# Substitutions in a minibinder against coiled-coil domain-containing protein 167

The target, coiled-coil domain-containing protein 167 isoform X3 from Neognathae (possibly one domain of it): MGRRREGLSVAREIDGLEEKLAHCRQSLEEVDLKLRGEKLSPEGRKSLERERNLLMTKADSYGMLLACLQAPVDQCVNSLTAL

The starting design, a 68-residue minibinder with two helices: MARRRRRLRRRFRRILIADLREFRKKVREIRKELKDLDDDEREEALLEMKEMMVEIIKKIIAFFEEED

Predicted complex (target, then binder):
């Protein structure tokens, strides 16, 4: 019958991470629209492509962290090392 | 790529590797002992492992937020 401070912390982290992932995916969609829908200077295109790559990496990382929060602890060790 | 950001990534990676090594060691120790633990001890050991994992994840998230 111990206190479960971590239970509350895990739920808070899951909620926050889901929000960050959703925001990241929305930003990615906006960048994709700009890359498809407008004429761009070469410099502008490279800037958007770099932002897109950063957002994709961030989304992949947030997704893996979310999976780790919900998975058995020992399965997460290798996944976190891959980061 | 900015030199400041590259330096921060290397420092972050070193901290992360150390934390993950400690986490892996703790997981291994607990797995060896699980059959010898009673229900209360087992629950506490699993909670400790979860707390370590949450702290590592919080550090990773904080690092990503600082890059923005």
């Amino acid at each position: 019958m111990g206190r479960r401070r971590e239970g509350l912390s895990v739920a808070r982290e899951i909620d926050g991470l889901e929000e960050k992932l959703a925001h990241c995916r929305q930003s990615l969609e906006e960048v994709d629209l700009k890359l498809r829908g407008e004429k761009l200077s070469p410099e502008g295109r490279k800037s958007l492509e770099r932002e897109r790559n950063l957002l994709m990496t961030k989304a992949d990382s947030y997704g893996m962290l979310l999976a780790c929060l919900q998975a058995p602890v020992d399965q997460c060790v290798n996944s976190l090392t891959a980061l | 790529m900015a030199r400041r950001r590259r330096r921060l990534r290397r420092r972050f990676r070193r901290i992360l590797i150390a934390d993950l090594r400690e986490f892996r060691k703790k997981v291994r120790e607990i797995r060896k002992e699980l059959k010898d633990l009673d229900d209360d001890e087992r629950e506490e050991a699993l909670l400790e492992m979860k707390e370590m994992m949450v702290e590592i994840i919080k550090k990773i998230i904080a690092f990503f937020e600082e890059e923005d």

The site was mostly helical. The binder's first helix lay against the target's Val73, Asp74, Val77, Leu80 and Thr81. Its second helix ran across a hydrophobic surface including the target's Leu17, Tyr62, Leu65 and Leu69, bordered by the charged Glu6, Glu13, Lys20 and Lys58.

All structures and binding outcomes here came from prediction, and none from measurement. Each variant was made from the reference, the best design up to that point, and compared with it.

Variant 1. Two substitutions were made in the starting design: leucine 46 to glutamate and aspartate 68 to glutamine. Leu46, in the second helix, had no lasting contact with the target, while Asp68, at the binder's tail, formed a salt bridge with the target's Lys58. Predicted affinity was higher, and this variant became the reference. Glu46 also made no lasting contact, and Gln68 only grazed Lys58. Elsewhere, the binder's Arg13 gained hydrogen bonds to the target backbone at Thr81 and Leu83, and its Glu51 no longer sat near the like-charged target Glu6. These indirect changes may have outweighed the lost salt bridge, but neither substitution could be credited alone.

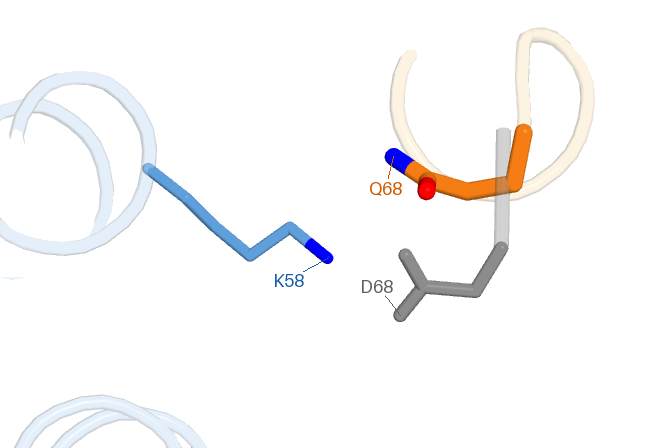
Aspartate 68 to glutamine beside the target's Lys58, with the old side chain gray, the new one orange and target residues blue. These views use one predicted model apiece and draw its polar contacts as dashes; the text counts only contacts that most of the models share.

Variant 2. Glutamate 46 to valine was paired with glutamate 51 to tyrosine. Of the two second-helix glutamates, only Glu51 held a steady contact, against the target's Glu6. By the model, the variant was far less likely to bind, and it was set aside. It could not be placed reliably on the target, so there were no new contacts to interpret and no way to divide the blame.

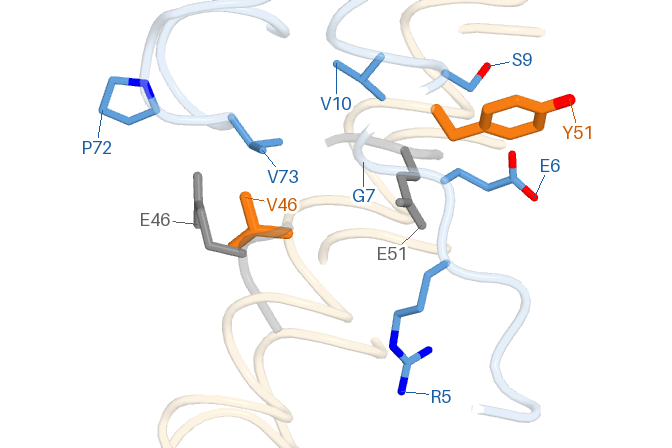
Glutamate 51 to tyrosine and glutamate 46 to valine, with target residues including Glu6, Val10 and Val73.

Variant 3. The substitution was arginine 24 to lysine, in the first helix. Arg24 rested on the target's Val77 and hydrogen-bonded to its Asn78. Predicted affinity fell, leaving the reference unchanged. Lys24 kept the contact with Val77 but lost the hydrogen bond, and the binder's Glu51 was again close to the target's Glu6. Since the charge was conserved, the position probably benefited from arginine's longer reach and its broad, hydrogen-bonding guanidinium group.

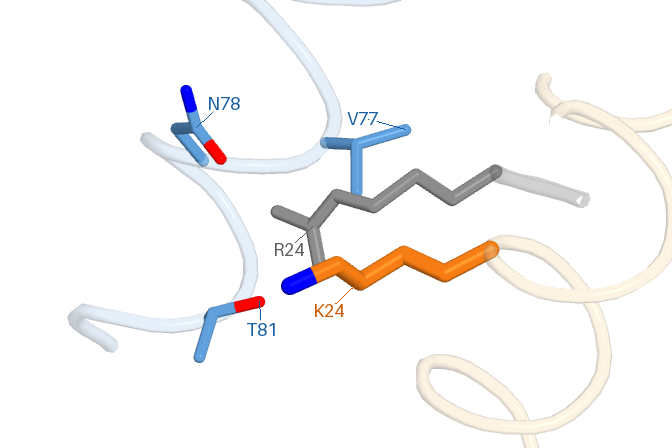
Arginine 24 to lysine, near the target's Val77, Asn78 and Thr81.

Variant 4. Further along that helix, valine 27 to methionine was combined with arginine 31 to asparagine. Val27 brushed the target's Val73 and Asp74, and Arg31 formed a salt bridge with Asp74. The model rated this variant less likely to bind, and neither change was kept. Met27 sat more fully against Val73 and Asp74, but the short, neutral Asn31 lost steady touch with the target. The added packing plausibly failed to repay the lost charge pair.

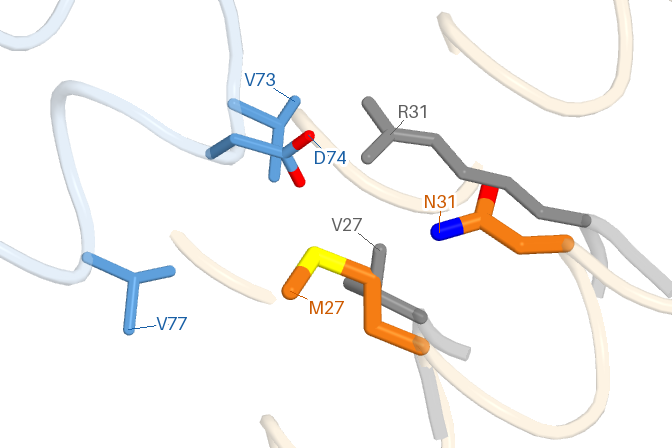
Valine 27 to methionine and arginine 31 to asparagine, by the target's Val73, Asp74 and Val77.

Variant 5. This variant carried isoleucine 61 to tryptophan and glutamine 68 to lysine. Ile61, late in the second helix, lay against the target's Leu17 and Lys20, and Gln68 was just within reach of its Lys58. Predicted affinity dropped sharply, and the reference stood. The model found no dependable arrangement for the complex. Tryptophan may have been too large for the space, or the new lysine may have been repelled by Lys58.

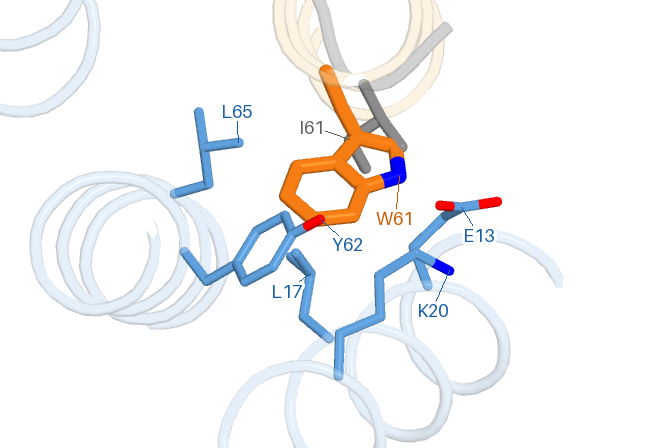
Isoleucine 61 to tryptophan, with the variant laid onto the earlier design's pose near the target's Leu17, Lys20 and Tyr62.

Variant 6. Next came methionine 49 to isoleucine, at a second-helix position that only skimmed the target's Val73. The result was less likely to bind, by the model, and was not retained. Ile49 made firmer contact with Val73, but the first helix's contacts were reshuffled: the binder's Phe23 traded the target's Val73 for Leu80, and its Arg13 lost the hydrogen bond to Thr81. With gains as well as losses, the contacts offered no clear explanation.

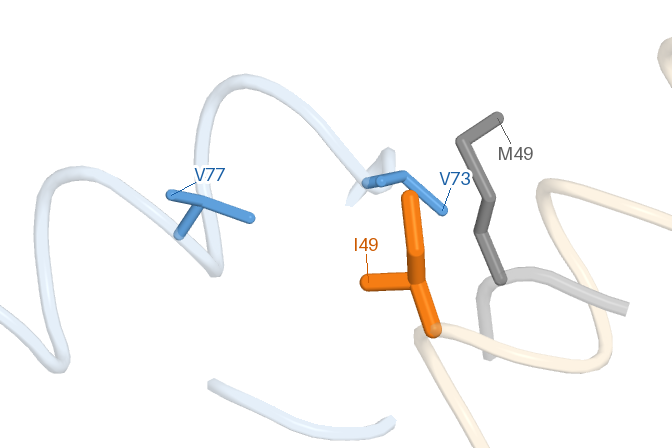
Methionine 49 to isoleucine, beside the target's Val73 and Val77.

Variant 7. Two second-helix residues changed, methionine 53 to alanine and isoleucine 61 to threonine. Met53 lay on the target's Cys76, Val77 and Leu80, and Ile61 on its Leu17 and Lys20. Predicted affinity rose, and both substitutions entered the reference. Ala53 made only light contact with Cys76 and Leu80, while Thr61 now met the target's Tyr62. In the first helix, Phe23 reached the target's Leu80 and Arg24 hydrogen-bonded to the backbone of Thr81, although Leu20 loosened its hold. Smaller side chains may have let the helices settle differently against the target, but the two effects were not separated.

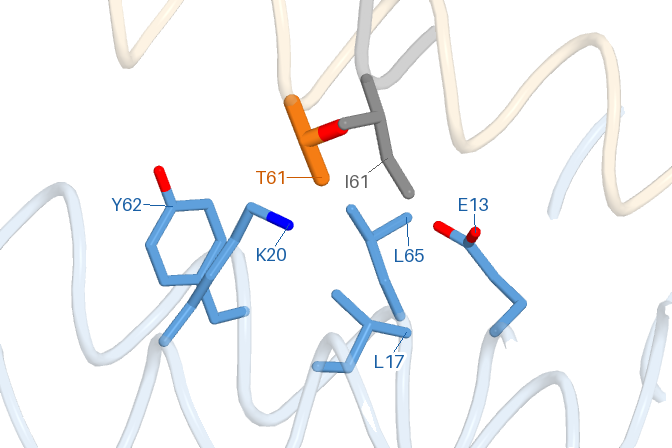
Isoleucine 61 to threonine, among the target's Leu17, Lys20, Tyr62 and Leu65.

Variant 8. The single change was glutamate 46 to tyrosine. In the current reference, Glu46 leaned on the target's Val73. The modelled affinity was lower, so glutamate stayed. Tyr46 left Val73 to lie against the target's Asp74 and hydrogen-bond to it. The new bond evidently brought no net benefit, perhaps because this position suited a flexible, charged side chain better than a ring.

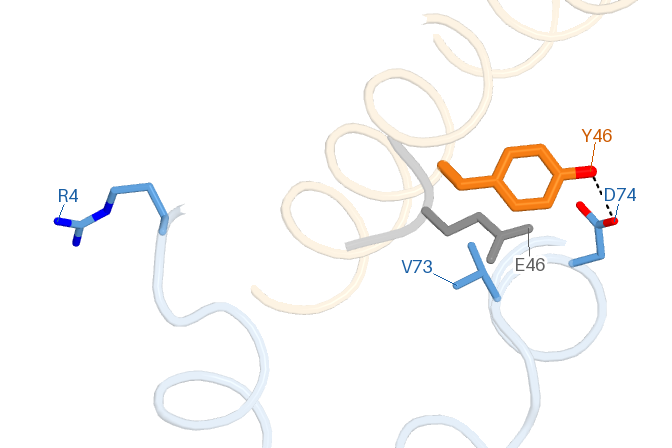
Glutamate 46 to tyrosine, near the target's Arg4, Val73 and Asp74.

Variant 9. Leucine 20 to methionine was tried with glutamate 46 to phenylalanine. Leu20, in the first helix, lightly touched the target's Leu80 and Leu83, and Glu46 touched its Val73. This pair was much less likely to bind, by the model, and was discarded. The binder shifted, bringing Met20 onto the target's Met64 and Leu65. Phe46 held Val73, but the binder's Lys50 lost its packing against Val73 and Cys76. The shift probably cost more than it gained. The result agreed with the earlier trouble from a ring at 46, though Met20 could also have been responsible.

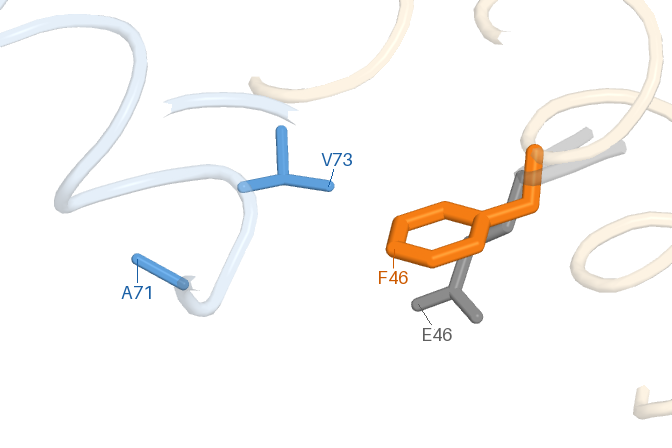
Glutamate 46 to phenylalanine by the target's Ala71 and Val73, with the old binder laid onto the new pose.

Variant 10. The substitutions were arginine 31 to glycine and threonine 61 to phenylalanine. Arg31 made a salt bridge with the target's Asp74 and a hydrogen bond to its Asn78, and Thr61 rested against its Tyr62. Predicted affinity was far lower, and the reference was kept. No trustworthy pose emerged. Glycine removes the charged side chain and tends to weaken a helix, while phenylalanine, like tryptophan before it, may have crowded position 61. Either could have accounted for the loss.

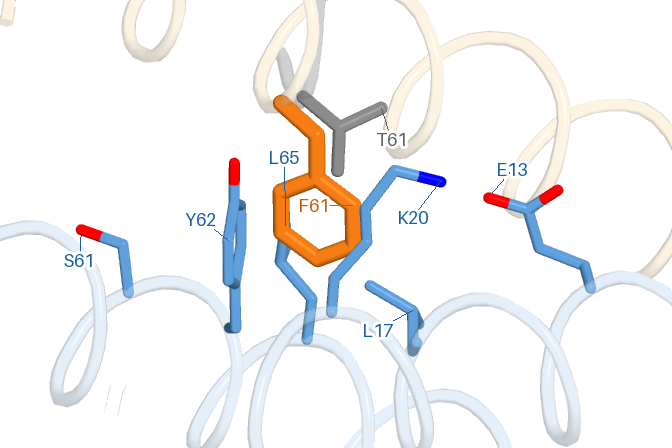
Threonine 61 to phenylalanine, with the variant laid onto the earlier design's pose near the target's Leu17, Lys20 and Tyr62.

Variant 11. Here the change was phenylalanine 23 to methionine, at a first-helix position that sat on the target's Val77 and Leu80. The model judged binding much less likely, so phenylalanine remained. Met23 touched the same residues, but nearby the binder's Ile56 lost the target's Leu80 and its Arg31 lost the hydrogen bond to Asn78. The rigid ring probably filled this hydrophobic patch and braced its neighbours in a way that a flexible chain could not.

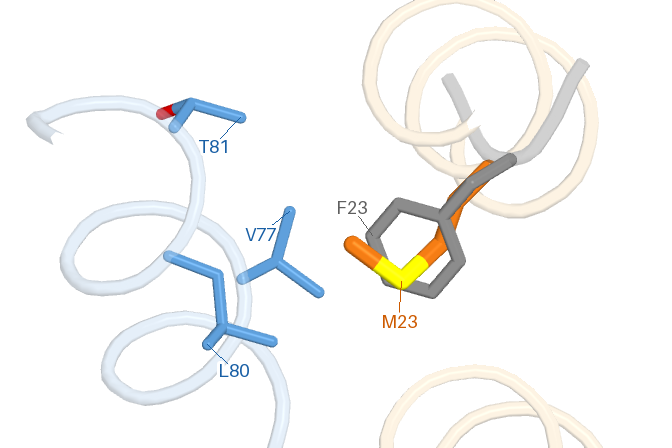
Phenylalanine 23 to methionine, against the target's Val77, Leu80 and Thr81.

Variant 12. Isoleucine 57 to lysine accompanied glutamate 65 to glutamine, both in the second helix. Ile57 nestled among the target's Glu13, Leu65, Leu69 and Leu80, while Glu65 formed a salt bridge with its Lys58 and a hydrogen bond to its Tyr62. Predicted affinity declined, and the variant was dropped. The binder took a different pose, with Lys57 hydrogen-bonded to the target backbone at Cys68 and Ala71, and Gln65 against Glu6 and Val10. Placing a charge among leucines while removing a salt bridge likely made the earlier pose unfavorable.

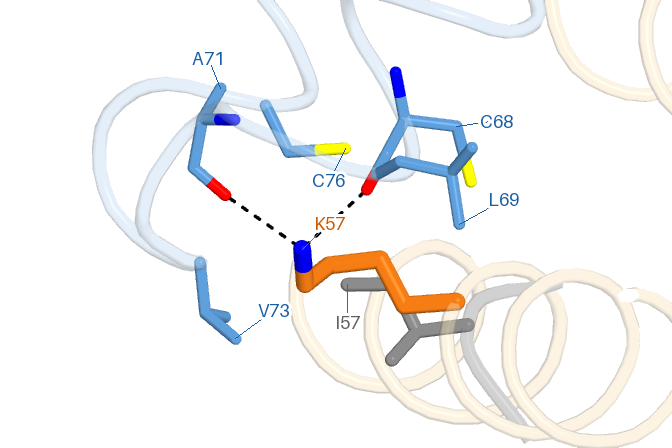
Isoleucine 57 to lysine near the target's Cys68, Ala71 and Val73, with the old binder laid onto the new pose.

Variant 13. Near the start of the first helix, the substitution was arginine 4 to threonine. Arg4 had no persistent partner on the target. By the model, this variant was more likely to bind, and it became the reference. Thr4 settled against the target's Leu54, and the binder's Thr61 and Glu65 both gained contact with the target's Lys20. A small, neutral residue may have helped this arginine-rich end approach a surface bearing the target's Arg50, even though the binder's Arg7 now lay close to that like charge.

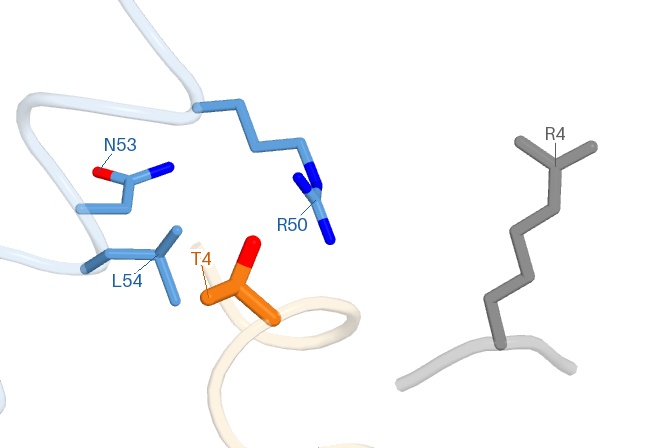
Arginine 4 to threonine by the target's Arg50, Asn53 and Leu54, with the old binder laid onto the new pose.

Variant 14. Isoleucine 57 to valine shortened the side chain that touched the target's Glu13, Leu65, Leu69 and Leu80. Predicted affinity was essentially unchanged, and the reference kept isoleucine. Val57 no longer reached Leu80 but held the other contacts. The position seemed to tolerate a slightly smaller residue that was still branched and hydrophobic.

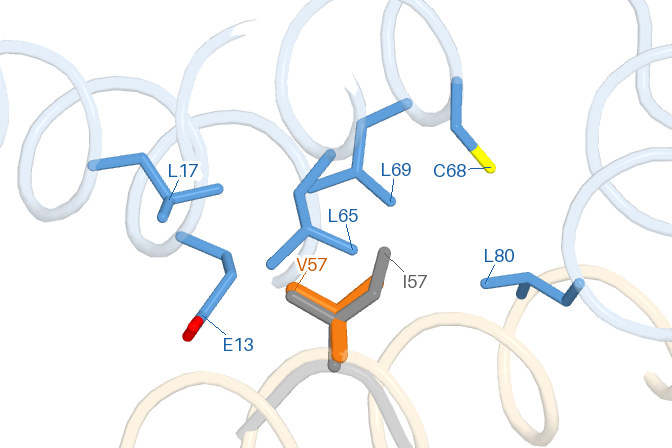
Isoleucine 57 to valine, among the target's Glu13, Leu65, Leu69 and Leu80.

Variant 15. Arginine 24 to lysine was combined with isoleucine 57 to valine. Arg24 by now lay on the target's Thr81 and hydrogen-bonded to the backbone of Thr81 and Leu83, and Ile57 touched Glu13, Leu65, Leu69 and Leu80. The combination had much lower predicted affinity and was not adopted. Lys24 rested on Val77 and Thr81 without those hydrogen bonds, and Val57 again fell short of Leu80. Because valine alone had been neutral, lysine was the likely cause, in line with variant 3, although the two might have compounded each other.

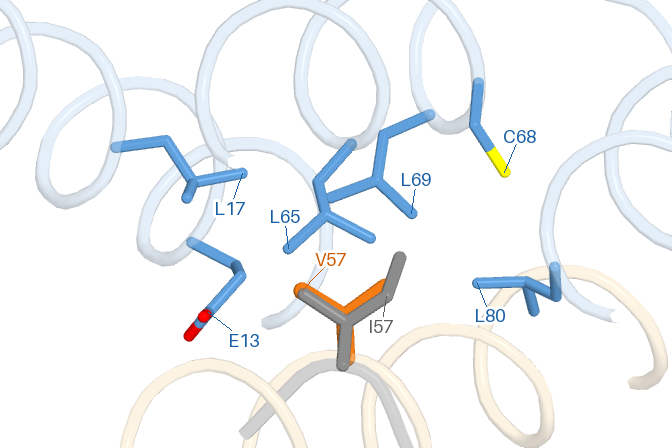
Isoleucine 57 to valine in the double substitution, with the target's Glu13, Leu65, Leu69 and Leu80.

Variant 16. One substitution lay toward each end of the binder, arginine 5 to alanine and phenylalanine 64 to valine. Arg5 grazed the target's Thr57, and Phe64 lay across its Lys58, Ser61 and Tyr62. The model made binding less likely, and the reference held. Val64 kept the same partners, while Ala5 brushed the target's Met64 and Leu83. The binder's Leu8 moved from the target's Thr57 to Met64, and its Thr61 lost Tyr62. Valine probably covered less surface than the ring had, but rearrangement at the binder's other end may have mattered too.

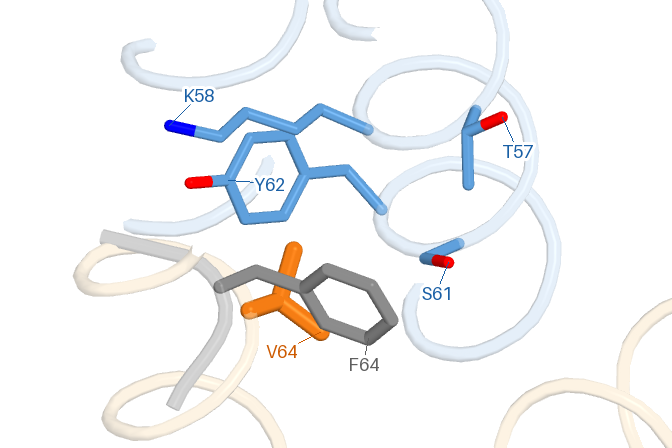
Phenylalanine 64 to valine, over the target's Lys58, Ser61 and Tyr62.

Variant 17. Lysine 50 to arginine and glutamate 65 to aspartate both preserved charge in the second helix. Lys50 lay on the target's Leu69 and Val73 and hydrogen-bonded to the backbone of Leu69 and Ala71. Glu65 touched the target's Lys20, paired with Lys58 and hydrogen-bonded to Tyr62. Predicted affinity was much lower, and neither substitution was carried forward. The binder's Arg50 kept the backbone bonds but packed against Val10 in place of Leu69. The shorter Asp65 kept Tyr62 but switched its salt bridge to Lys20, which the binder's Thr61 no longer touched. Side-chain length and shape apparently mattered at one or both positions.

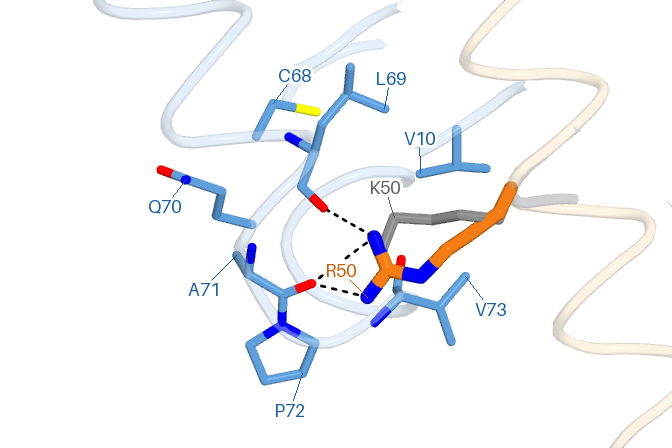
Lysine 50 to arginine, near the target's Val10, Leu69, Ala71 and Val73.

The best design overall was variant 13: MARTRRRLRRRFRRILIADLREFRKKVREIRKELKDLDDDEREEAELEMKEMAVEIIKKITAFFEEEQ

It differed from the start by Thr4, Glu46, Ala53, Thr61 and Gln68. By the model, it was far more likely to bind than the starting design, and its interface was predicted with confidence.

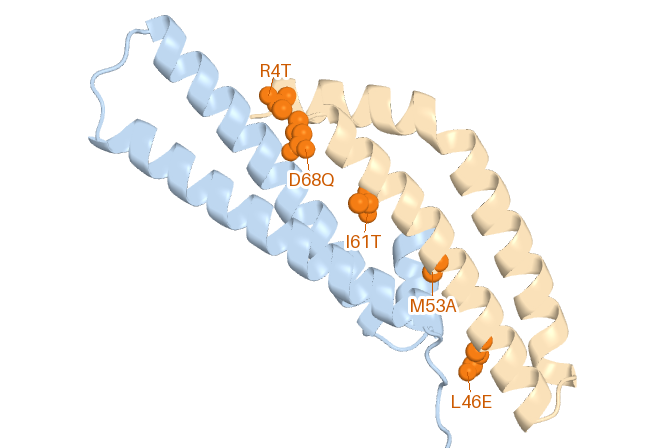
The whole final complex, with the target pale blue, the binder pale orange and the side chains that differ from the start as orange spheres.

For this target, the predictions favored a hydrophobic center held in place by polar side chains of the right reach. The binder's Phe23 covered the target's Val77 and Leu80, and isoleucine or valine at 57 met its Leu65 and Leu69. At the edge, the binder's Arg24 bonded to the target backbone at Thr81 and Leu83. Tests that changed two residues at once also supported keeping the binder's Arg31 for the target's Asp74 and Asn78, Lys50 for the backbone at Leu69 and Ala71, Phe64 for Ser61 and Tyr62, and Glu65 for Lys58 and Tyr62.

Elsewhere on the binder, the predictions favored small residues: threonine at 4, against the target's Leu54, and alanine at 53 together with threonine at 61. They argued against methionine at 23, lysine at 24, isoleucine at 49 and a ring in place of Glu46, and less certainly against large aromatics at 61 or a charge at 57. Neither conserving a charge nor adding a contact was enough to guarantee that predicted affinity would hold.